A Nanobody Against a DUF3888 Protein, One Mutation at a Time

What is our target? It is a DUF3888 domain-containing protein from the bacterium Paenibacillus, and DUF simply means "domain of unknown function". The chain we use may be only one domain of it.

Target sequence: MIRKTIAIIFFGLLLLTPTTSAAPSEENEYSEALLTSLNPAIQNALAGYYGKPILYTEPKILMIERLHKGHLSFNVTVQVKTSVGLHNSRFGKETMTIIVTHDSQFVQKFHHEDQK

Where does the binder sit? On the target, the site joins a helical stretch between Pro40 and Tyr50, the loop Gly51 to Pro53 just after it, and a strand from Ser104 to His112, with Asp103 at its edge. It mixes greasy residues such as Phe106, Val107 and Phe110 with positive ones such as Lys52 and Lys109, and it offers plenty of exposed backbone.

The binder is a nanobody, a single antibody domain. Its residues are numbered sequentially along the chain shown, not by an antibody scheme.

Starting nanobody: QVQLQESGGGLVQPGGSLRLSCAASGDTSGIVAMGWYRQAPGHQRELVAVKRDGRPPYYTESVKGRFTISRDNARKMVYLQMNSLKPEDTAVYYCNAKKIPPGSSGGDLDFYWGQGTQVTVSS

A model of the two together, with the target as the first chain:
Amino acid sequence: MIRKTIAIIFFGLLLLTPTTSAAPSEENEYSEALLTSLNPAIQNALAGYYGKPILYTEPKILMIERLHKGHLSFNVTVQVKTSVGLHNSRFGKETMTIIVTHDSQFVQKFHHEDQK
Amino acid sequence: QVQLQESGGGLVQPGGSLRLSCAASGDTSGIVAMGWYRQAPGHQRELVAVKRDGRPPYYTESVKGRFTISRDNARKMVYLQMNSLKPEDTAVYYCNAKKIPPGSSGGDLDFYWGQGTQVTVSS
């Protein structure tokens, strides 16, 4: 009555469900493609902050948040490095949030940190 | 928190002039810069001009010498005088304000946007 010897094969099959994620090189390509598409918004944010065109390096996506359930609108947090001033001797780490929709990209928040 | 309302857009012939206005209302303390951006169909929003407190105006290269930004800080207004307009200036023009959020220790800016005003330059 009390002891059951039925093999629990279902448990093993649940552990075999594949974790579907992009290969590392594909995730890098997705991030790089997104960052490339965001270049105008990044440049506009930096120019708006510094009052002139500024070159940046090392763009990174820190976070992507969907703004509204069921909509294709996102808040993308991007971080870049800058060097400015005489002989590019001052370094900055710039974090910005970019609203991304079907046909628009624009910066909502910006944070500057001096480096070194 | 900050509301921006643009006005002054319209249809104009090449070589004509328009003056855009933008009024900021709401919690306008802490605004340190105001400016104008534009977006043409099929293009991304681009900076046109910005005036930061205590700094000379900046203009994107394609509008230098034709456009003039000015601010009335007492009335929380920003203006864009657009002269010698060209068909390539056709776009929706957005007012922008940058504000240091309350309680910020530094380095933070919040960006605020208007709904935009259409400028069309065509013969």

How does it hold on? In the modelled complex, the third binding loop (CDR3) runs along the target's strand: Gly107, Leu109 and Phe111 pair with it backbone to backbone, while Asp110 forms a salt bridge with Lys109. CDR2 covers the end of the helix and the loop, and framework residues such as Tyr37, Arg45 and Trp113 add further contacts.

Structures and outcomes alike are computed, not measured: each verdict is a prediction of binding, read from how a model rates the interface. Each candidate is compared with the working design, which changes only when a candidate outperforms it.

1. Tyr58 of the binder, in CDR2, lies against the target's Gly51, Lys52 and Pro53. What happens with the mutation Y58F, which removes only a hydroxyl? By the model, the candidate is about as likely to bind as before, and the working design stays. Phe58 rests on the same three residues, so the hydroxyl probably contributes little here.

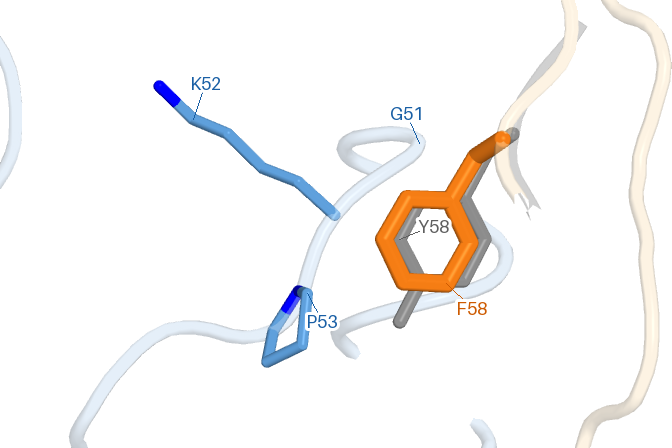
Close-up of Y58F, with the old side chain in gray, the new one in orange, and the target's Gly51, Lys52 and Pro53 in blue. Throughout, dashed lines are the polar contacts of just the one model drawn; the text follows the consensus of the predictions, so the two can differ.

2. Arg52, also in CDR2, reaches the backbone of target Tyr49 and Tyr50 with its side chain. Can the short threonine of R52T replace it? The candidate performs about the same in silico, so Arg52 stays. Thr52 makes no steady contact, but the binder's Arg55 now hydrogen-bonds to the backbone of Tyr50, which may compensate.

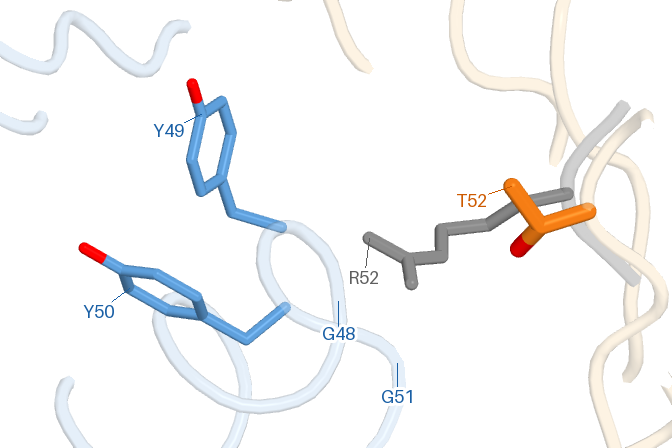
Close-up of R52T near the target's Gly48, Tyr49, Tyr50 and Gly51.

3. Asp110 in CDR3 pairs its negative charge with the target's Lys109. What if D110Y trades that charge for an aromatic ring? The complex is predicted to be neither stabilized nor destabilized, and Asp110 is kept. Tyr110 loses the salt bridge but lies against the same lysine, and a ring can plausibly cover the lysine's long chain about as well.

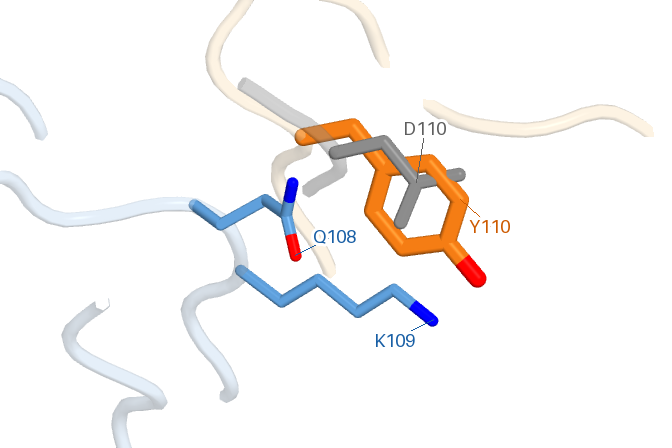
Close-up of D110Y beside the target's Gln108 and Lys109.

4. Leu109 in CDR3 touches target Tyr49 and pairs through its backbone with Phe110. Does L109V, a slightly smaller greasy side chain, matter? The candidate matches the working design in silico, and Leu109 remains. Val109 keeps both interactions, which suggests this spot tolerates a modest loss of bulk.

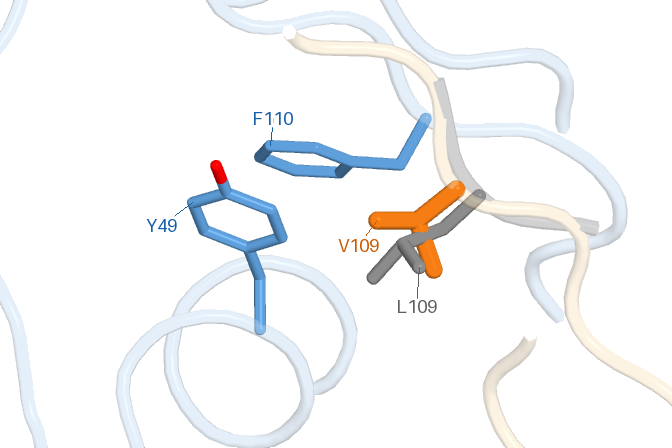
Close-up of L109V with the target's Tyr49 and Phe110.

5. Back to Arg52. R52Q removes the charge but leaves a fairly long polar side chain; is that enough? By the model, binding is about as likely as before, and the arginine is retained. Gln52 still hydrogen-bonds to the backbone of target Tyr49, though it loses Tyr50, so the positive charge itself seems dispensable.

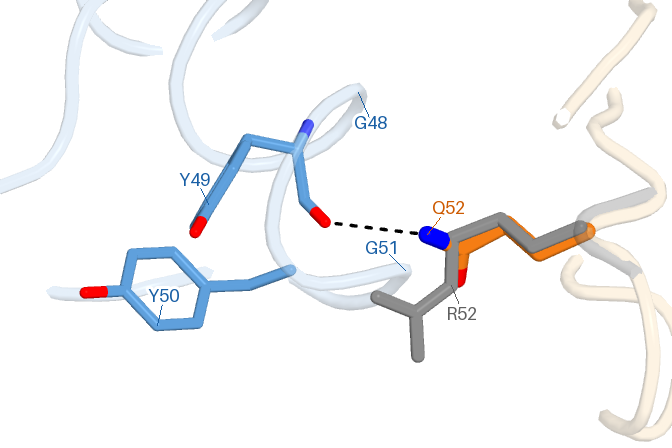
Close-up of R52Q near the target's Gly48, Tyr49, Tyr50 and Gly51.

6. Now put a proline in the middle of CDR3, with L109P. How does the loop take it? This candidate is predicted to destabilize the complex severely, and it is dropped. The contacts do not show why: Pro109 still meets Tyr49 and Phe110 of the target, and the backbone pairing is still drawn. Proline's rigid ring, which restricts the backbone, is a plausible culprit.

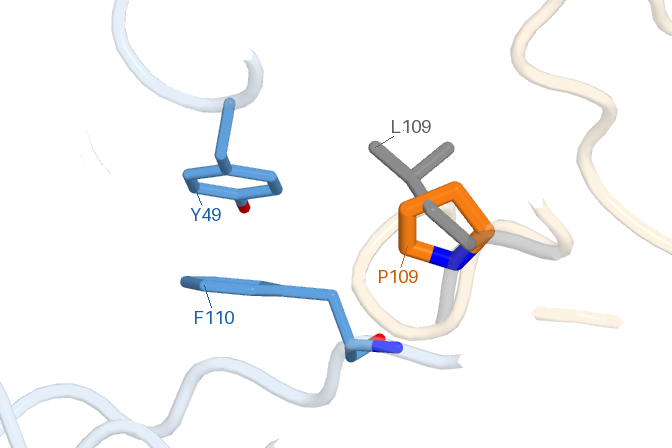
Close-up of L109P with the target's Tyr49 and Phe110.

7. Val50 in CDR2 has no steady contact with the target. Could V50T, similar in size but more polar, change anything? It does: the candidate outperforms the working design in silico, and Thr50 is carried forward. Yet Thr50 makes no steady contact either, and two hydrogen bonds disappear nearby, from Leu47 to target Asn44 and from Arg52 to Tyr50. The contacts leave this gain unexplained.

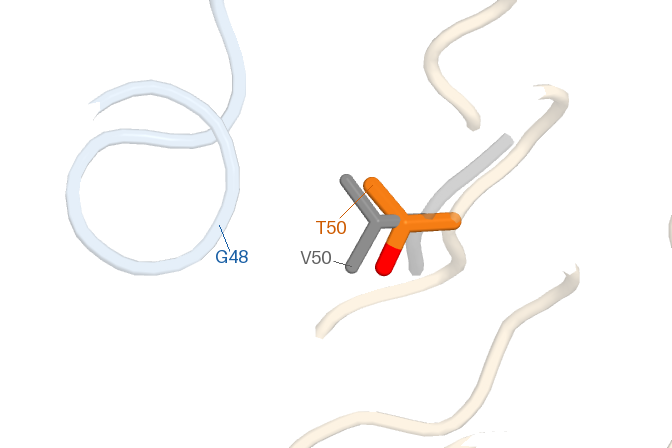
Close-up of V50T near the target's Gly48.

8. Asp108 in CDR3 hydrogen-bonds to the target's His111. Would D108Q, longer and uncharged, serve as well? No; the candidate is less likely to bind, by the model, and Asp108 stays. Gln108 only grazes Phe110 and His111, and the hydrogen bond is gone. Perhaps a short, negatively charged side chain simply suits this histidine better.

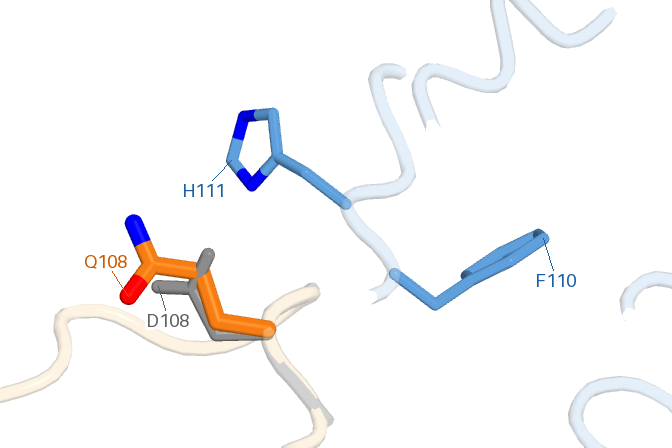
Close-up of D108Q with the target's Phe110 and His111.

9. What does Y58F do now that residue 50 is threonine? This time the candidate is predicted to stabilize the complex, and Phe58 joins Thr50 in the working design. The contacts argue the other way, since Phe58 has no steady hold on Gly51, Lys52 or Pro53, and Arg52 switches its hydrogen bond from the backbone of Tyr49 to that of Gly48. The same mutation made no difference before, so its value seems to depend on its surroundings, for reasons the contacts do not reveal.

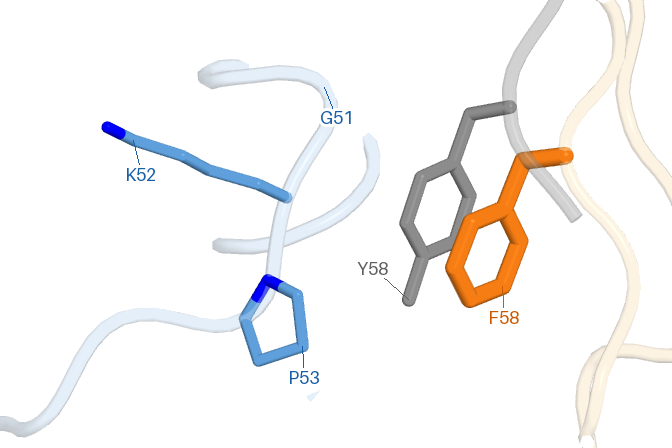
Close-up of Y58F in the Thr50 background, with the target's Gly51, Lys52 and Pro53.

10. Arg52 now holds the backbone of target Gly48. Can the shorter, neutral asparagine of R52N do the same job? It keeps that hydrogen bond, yet the candidate underperforms in silico and is set aside. One possible cost lies next door: the binder's Arg55 bonds to the backbone of Tyr50 but comes close to Lys52 of the target, and two positive charges repel.

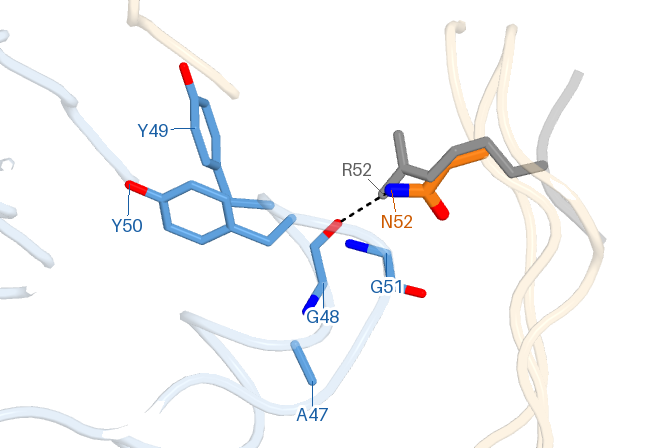
Close-up of R52N near the target's Ala47, Gly48, Tyr49, Tyr50 and Gly51.

11. Gly107 in CDR3 has no side chain and pairs with target His112 through its backbone alone. What follows from G107Q, which adds a long polar one? Very little: the model finds binding about equally likely, and the glycine is kept. The pairing with His112 survives, as it might when only backbone is involved, and neighboring Gly106 gains a backbone hydrogen bond to Tyr49.

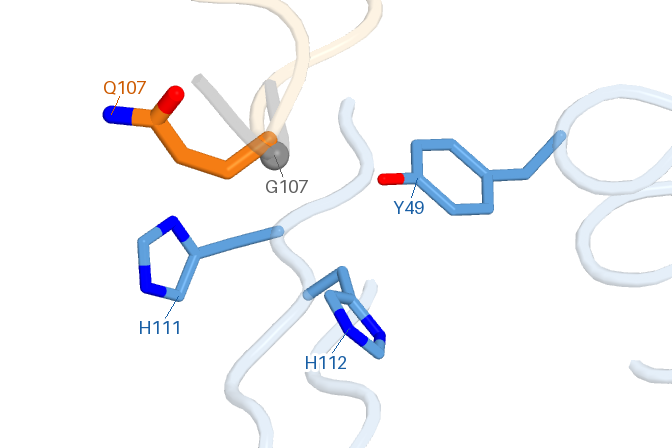
Close-up of G107Q with the target's Tyr49, His111 and His112.

12. Lys98, at the start of CDR3, lies against the target's Gly48. What if K98N swaps it for something shorter and uncharged? The candidate is more likely to bind, by the model, and Asn98 enters the working design alongside Thr50 and Phe58. Asn98 hydrogen-bonds to the backbone of Gly48, a more specific contact than the lysine made, and that may be part of the gain. Around it, Thr50 now touches Gly51, Arg52 regains Tyr49, and Phe58 settles against Lys52.

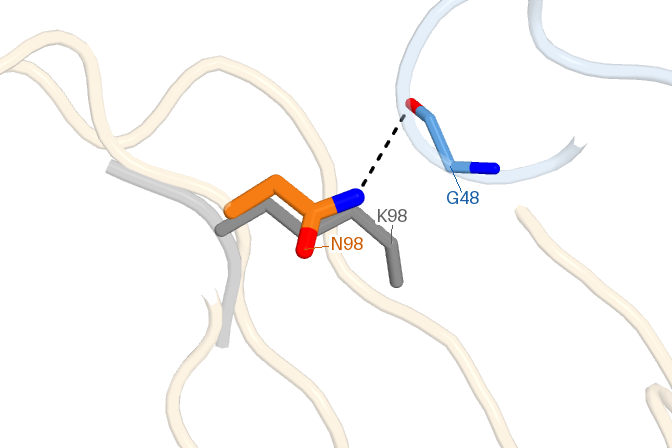
Close-up of K98N with the target's Gly48.

13. Phe111 in CDR3 sits among the target's Ala45, Gly48, Val107, Gln108 and Phe110. Is the smaller, still greasy valine of F111V enough? The candidate is predicted to destabilize the complex, so Phe111 stays. Val111 keeps its backbone bond to Gln108 and its contact with Val107, but no longer reaches Ala45, Gly48 or Phe110. Lost bulk is the likely reason.

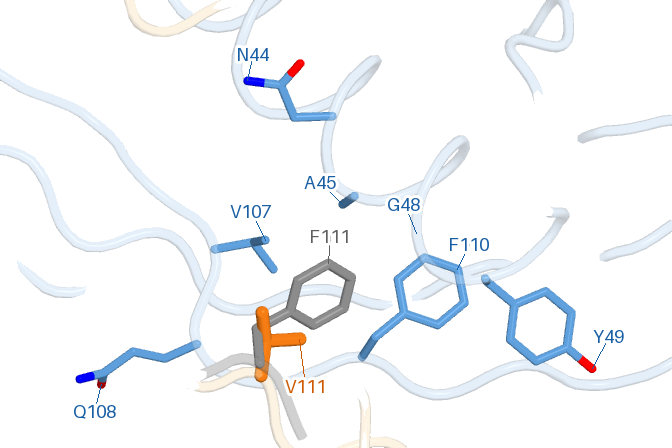
Close-up of F111V among the target's Asn44, Ala45, Gly48, Tyr49, Val107, Gln108 and Phe110.

14. Arg55 in CDR2 makes no steady contact in the working design. Could an aromatic ring, through R55Y, find one? It does not, and the candidate performs about the same in silico, so Arg55 remains. With no steady contact before or after, the flat result is unsurprising.

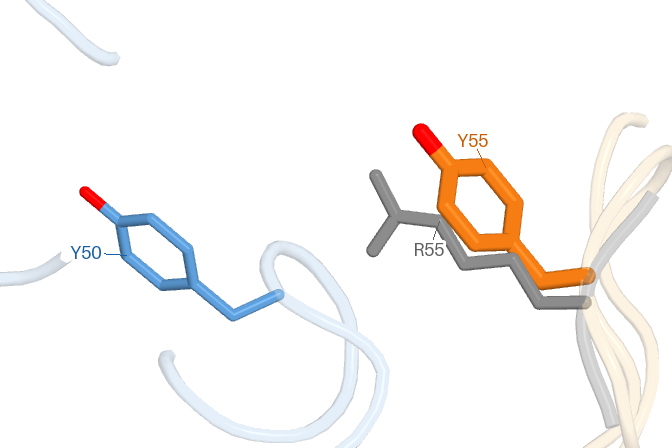
Close-up of R55Y near the target's Tyr50.

15. If position 111 needs a ring, will the histidine of F111H do? Far from it: this candidate is much less likely to bind, by the model, and is rejected. His111 touches only Val107 and Gln108, and Asn98 loses its hydrogen bond to Gly48. The ring is still aromatic, but it is smaller and more polar, which probably suits these greasy surroundings poorly.

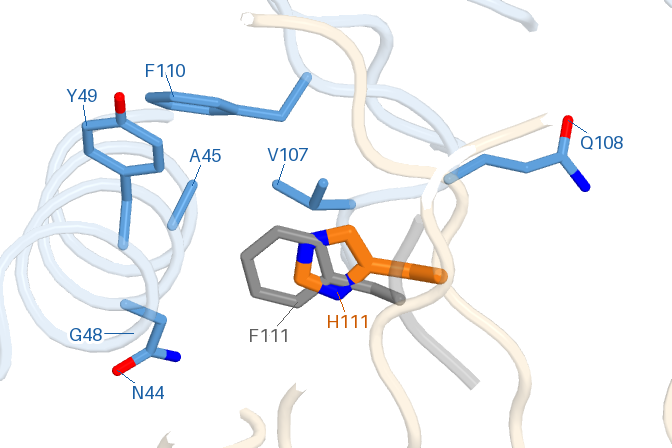
Close-up of F111H among the target's Asn44, Ala45, Gly48, Tyr49, Val107, Gln108 and Phe110.

16. How does R52Q fare in the present background, where Arg52 bonds to the backbone of Tyr49 and touches Gly51? The model sees no real difference, and the arginine stays. Gln52 keeps both contacts and adds a hydrogen bond to the backbone of Gly48, so glutamine looks like a fair substitute, though no improvement.

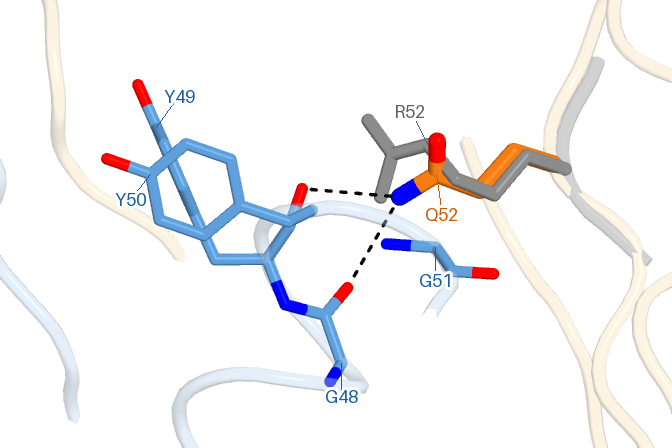
Close-up of R52Q near the target's Gly48, Tyr49, Tyr50 and Gly51.

17. What about proline at position 111, the mutation F111P? The candidate underperforms badly in silico, and Phe111 is kept. Here the model cannot settle on a placement for the residue, so there are no contacts to compare. Losing the large ring and stiffening the loop could both contribute.

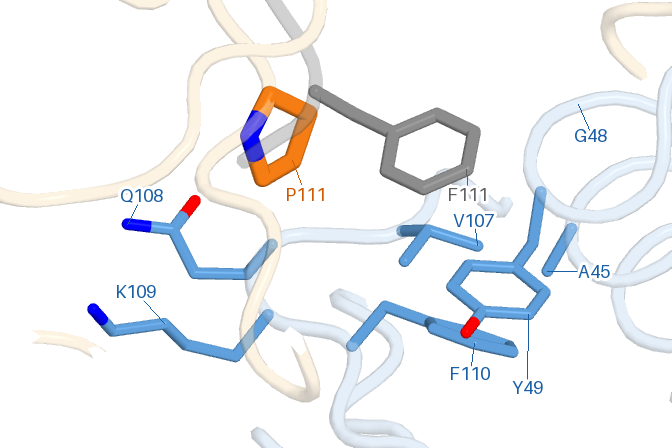
Close-up of F111P among the target's Ala45, Gly48, Tyr49, Val107, Gln108, Lys109 and Phe110.

18. Does D110Y behave differently now that residues 50, 58 and 98 have changed? No, the predicted stability of the complex is essentially unchanged, and Asp110 stays. As in the original background, Tyr110 gives up the salt bridge and lies against target Lys109 instead, while Phe111 loses its contact with Phe110.

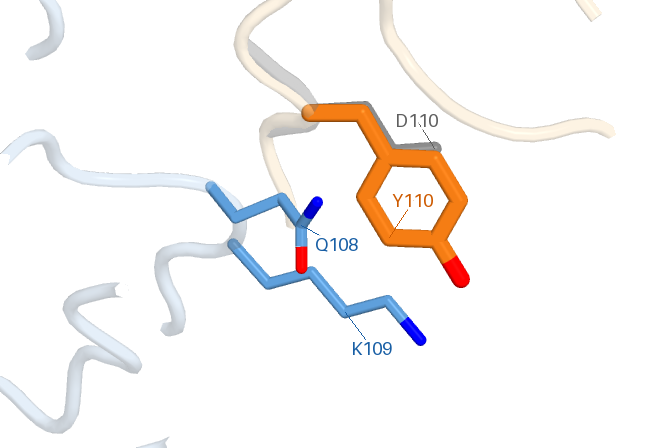
Close-up of D110Y beside the target's Gln108 and Lys109.

So where do we end? The best design carries V50T, Y58F and K98N, and the model rates it far more likely to bind than the starting nanobody.

Final nanobody: QVQLQESGGGLVQPGGSLRLSCAASGDTSGIVAMGWYRQAPGHQRELVATKRDGRPPFYTESVKGRFTISRDNARKMVYLQMNSLKPEDTAVYYCNANKIPPGSSGGDLDFYWGQGTQVTVSS

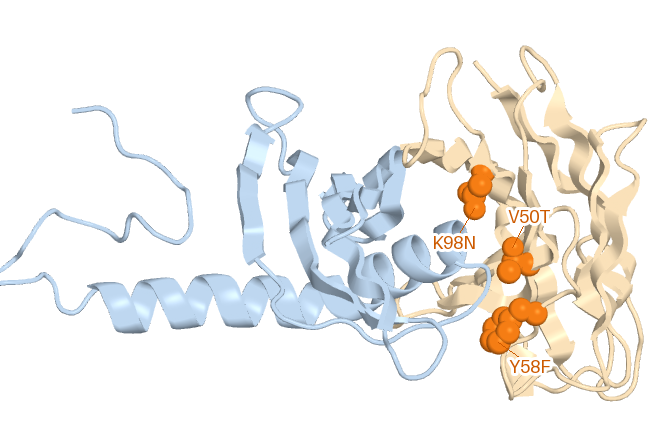
The whole final complex, target in pale blue and binder in pale orange, with the side chains that differ from the start shown as orange spheres.

What, then, does this target want from a binder? The predictions favor a CDR3 that lies along the strand from Val107 to His112, with a large, greasy aromatic at position 111: valine is worse there, and histidine and proline far worse. At 108 they favor aspartate, facing His111, over glutamine. At 109 leucine and valine serve equally, but proline is to be avoided. Position 110 accepts either a negative charge or an aromatic ring against Lys109, and 107 tolerates a side chain because its contact runs through the backbone.

Near the end of the helix, the predictions favor a small, neutral, polar residue at 98, where asparagine can bond to the backbone of Gly48. Position 52 accepts arginine, glutamine and, in the starting background, threonine; asparagine fares worse in the one background where it is tried. Position 55 seems indifferent to a change from arginine to tyrosine.

Two lessons keep their doubt. Threonine at 50 helps without a contact to explain it, and phenylalanine at 58 helps only once that threonine is present. Is a flat result, then, a final answer? Not necessarily: a mutation that does nothing in one background may be worth another look in the next.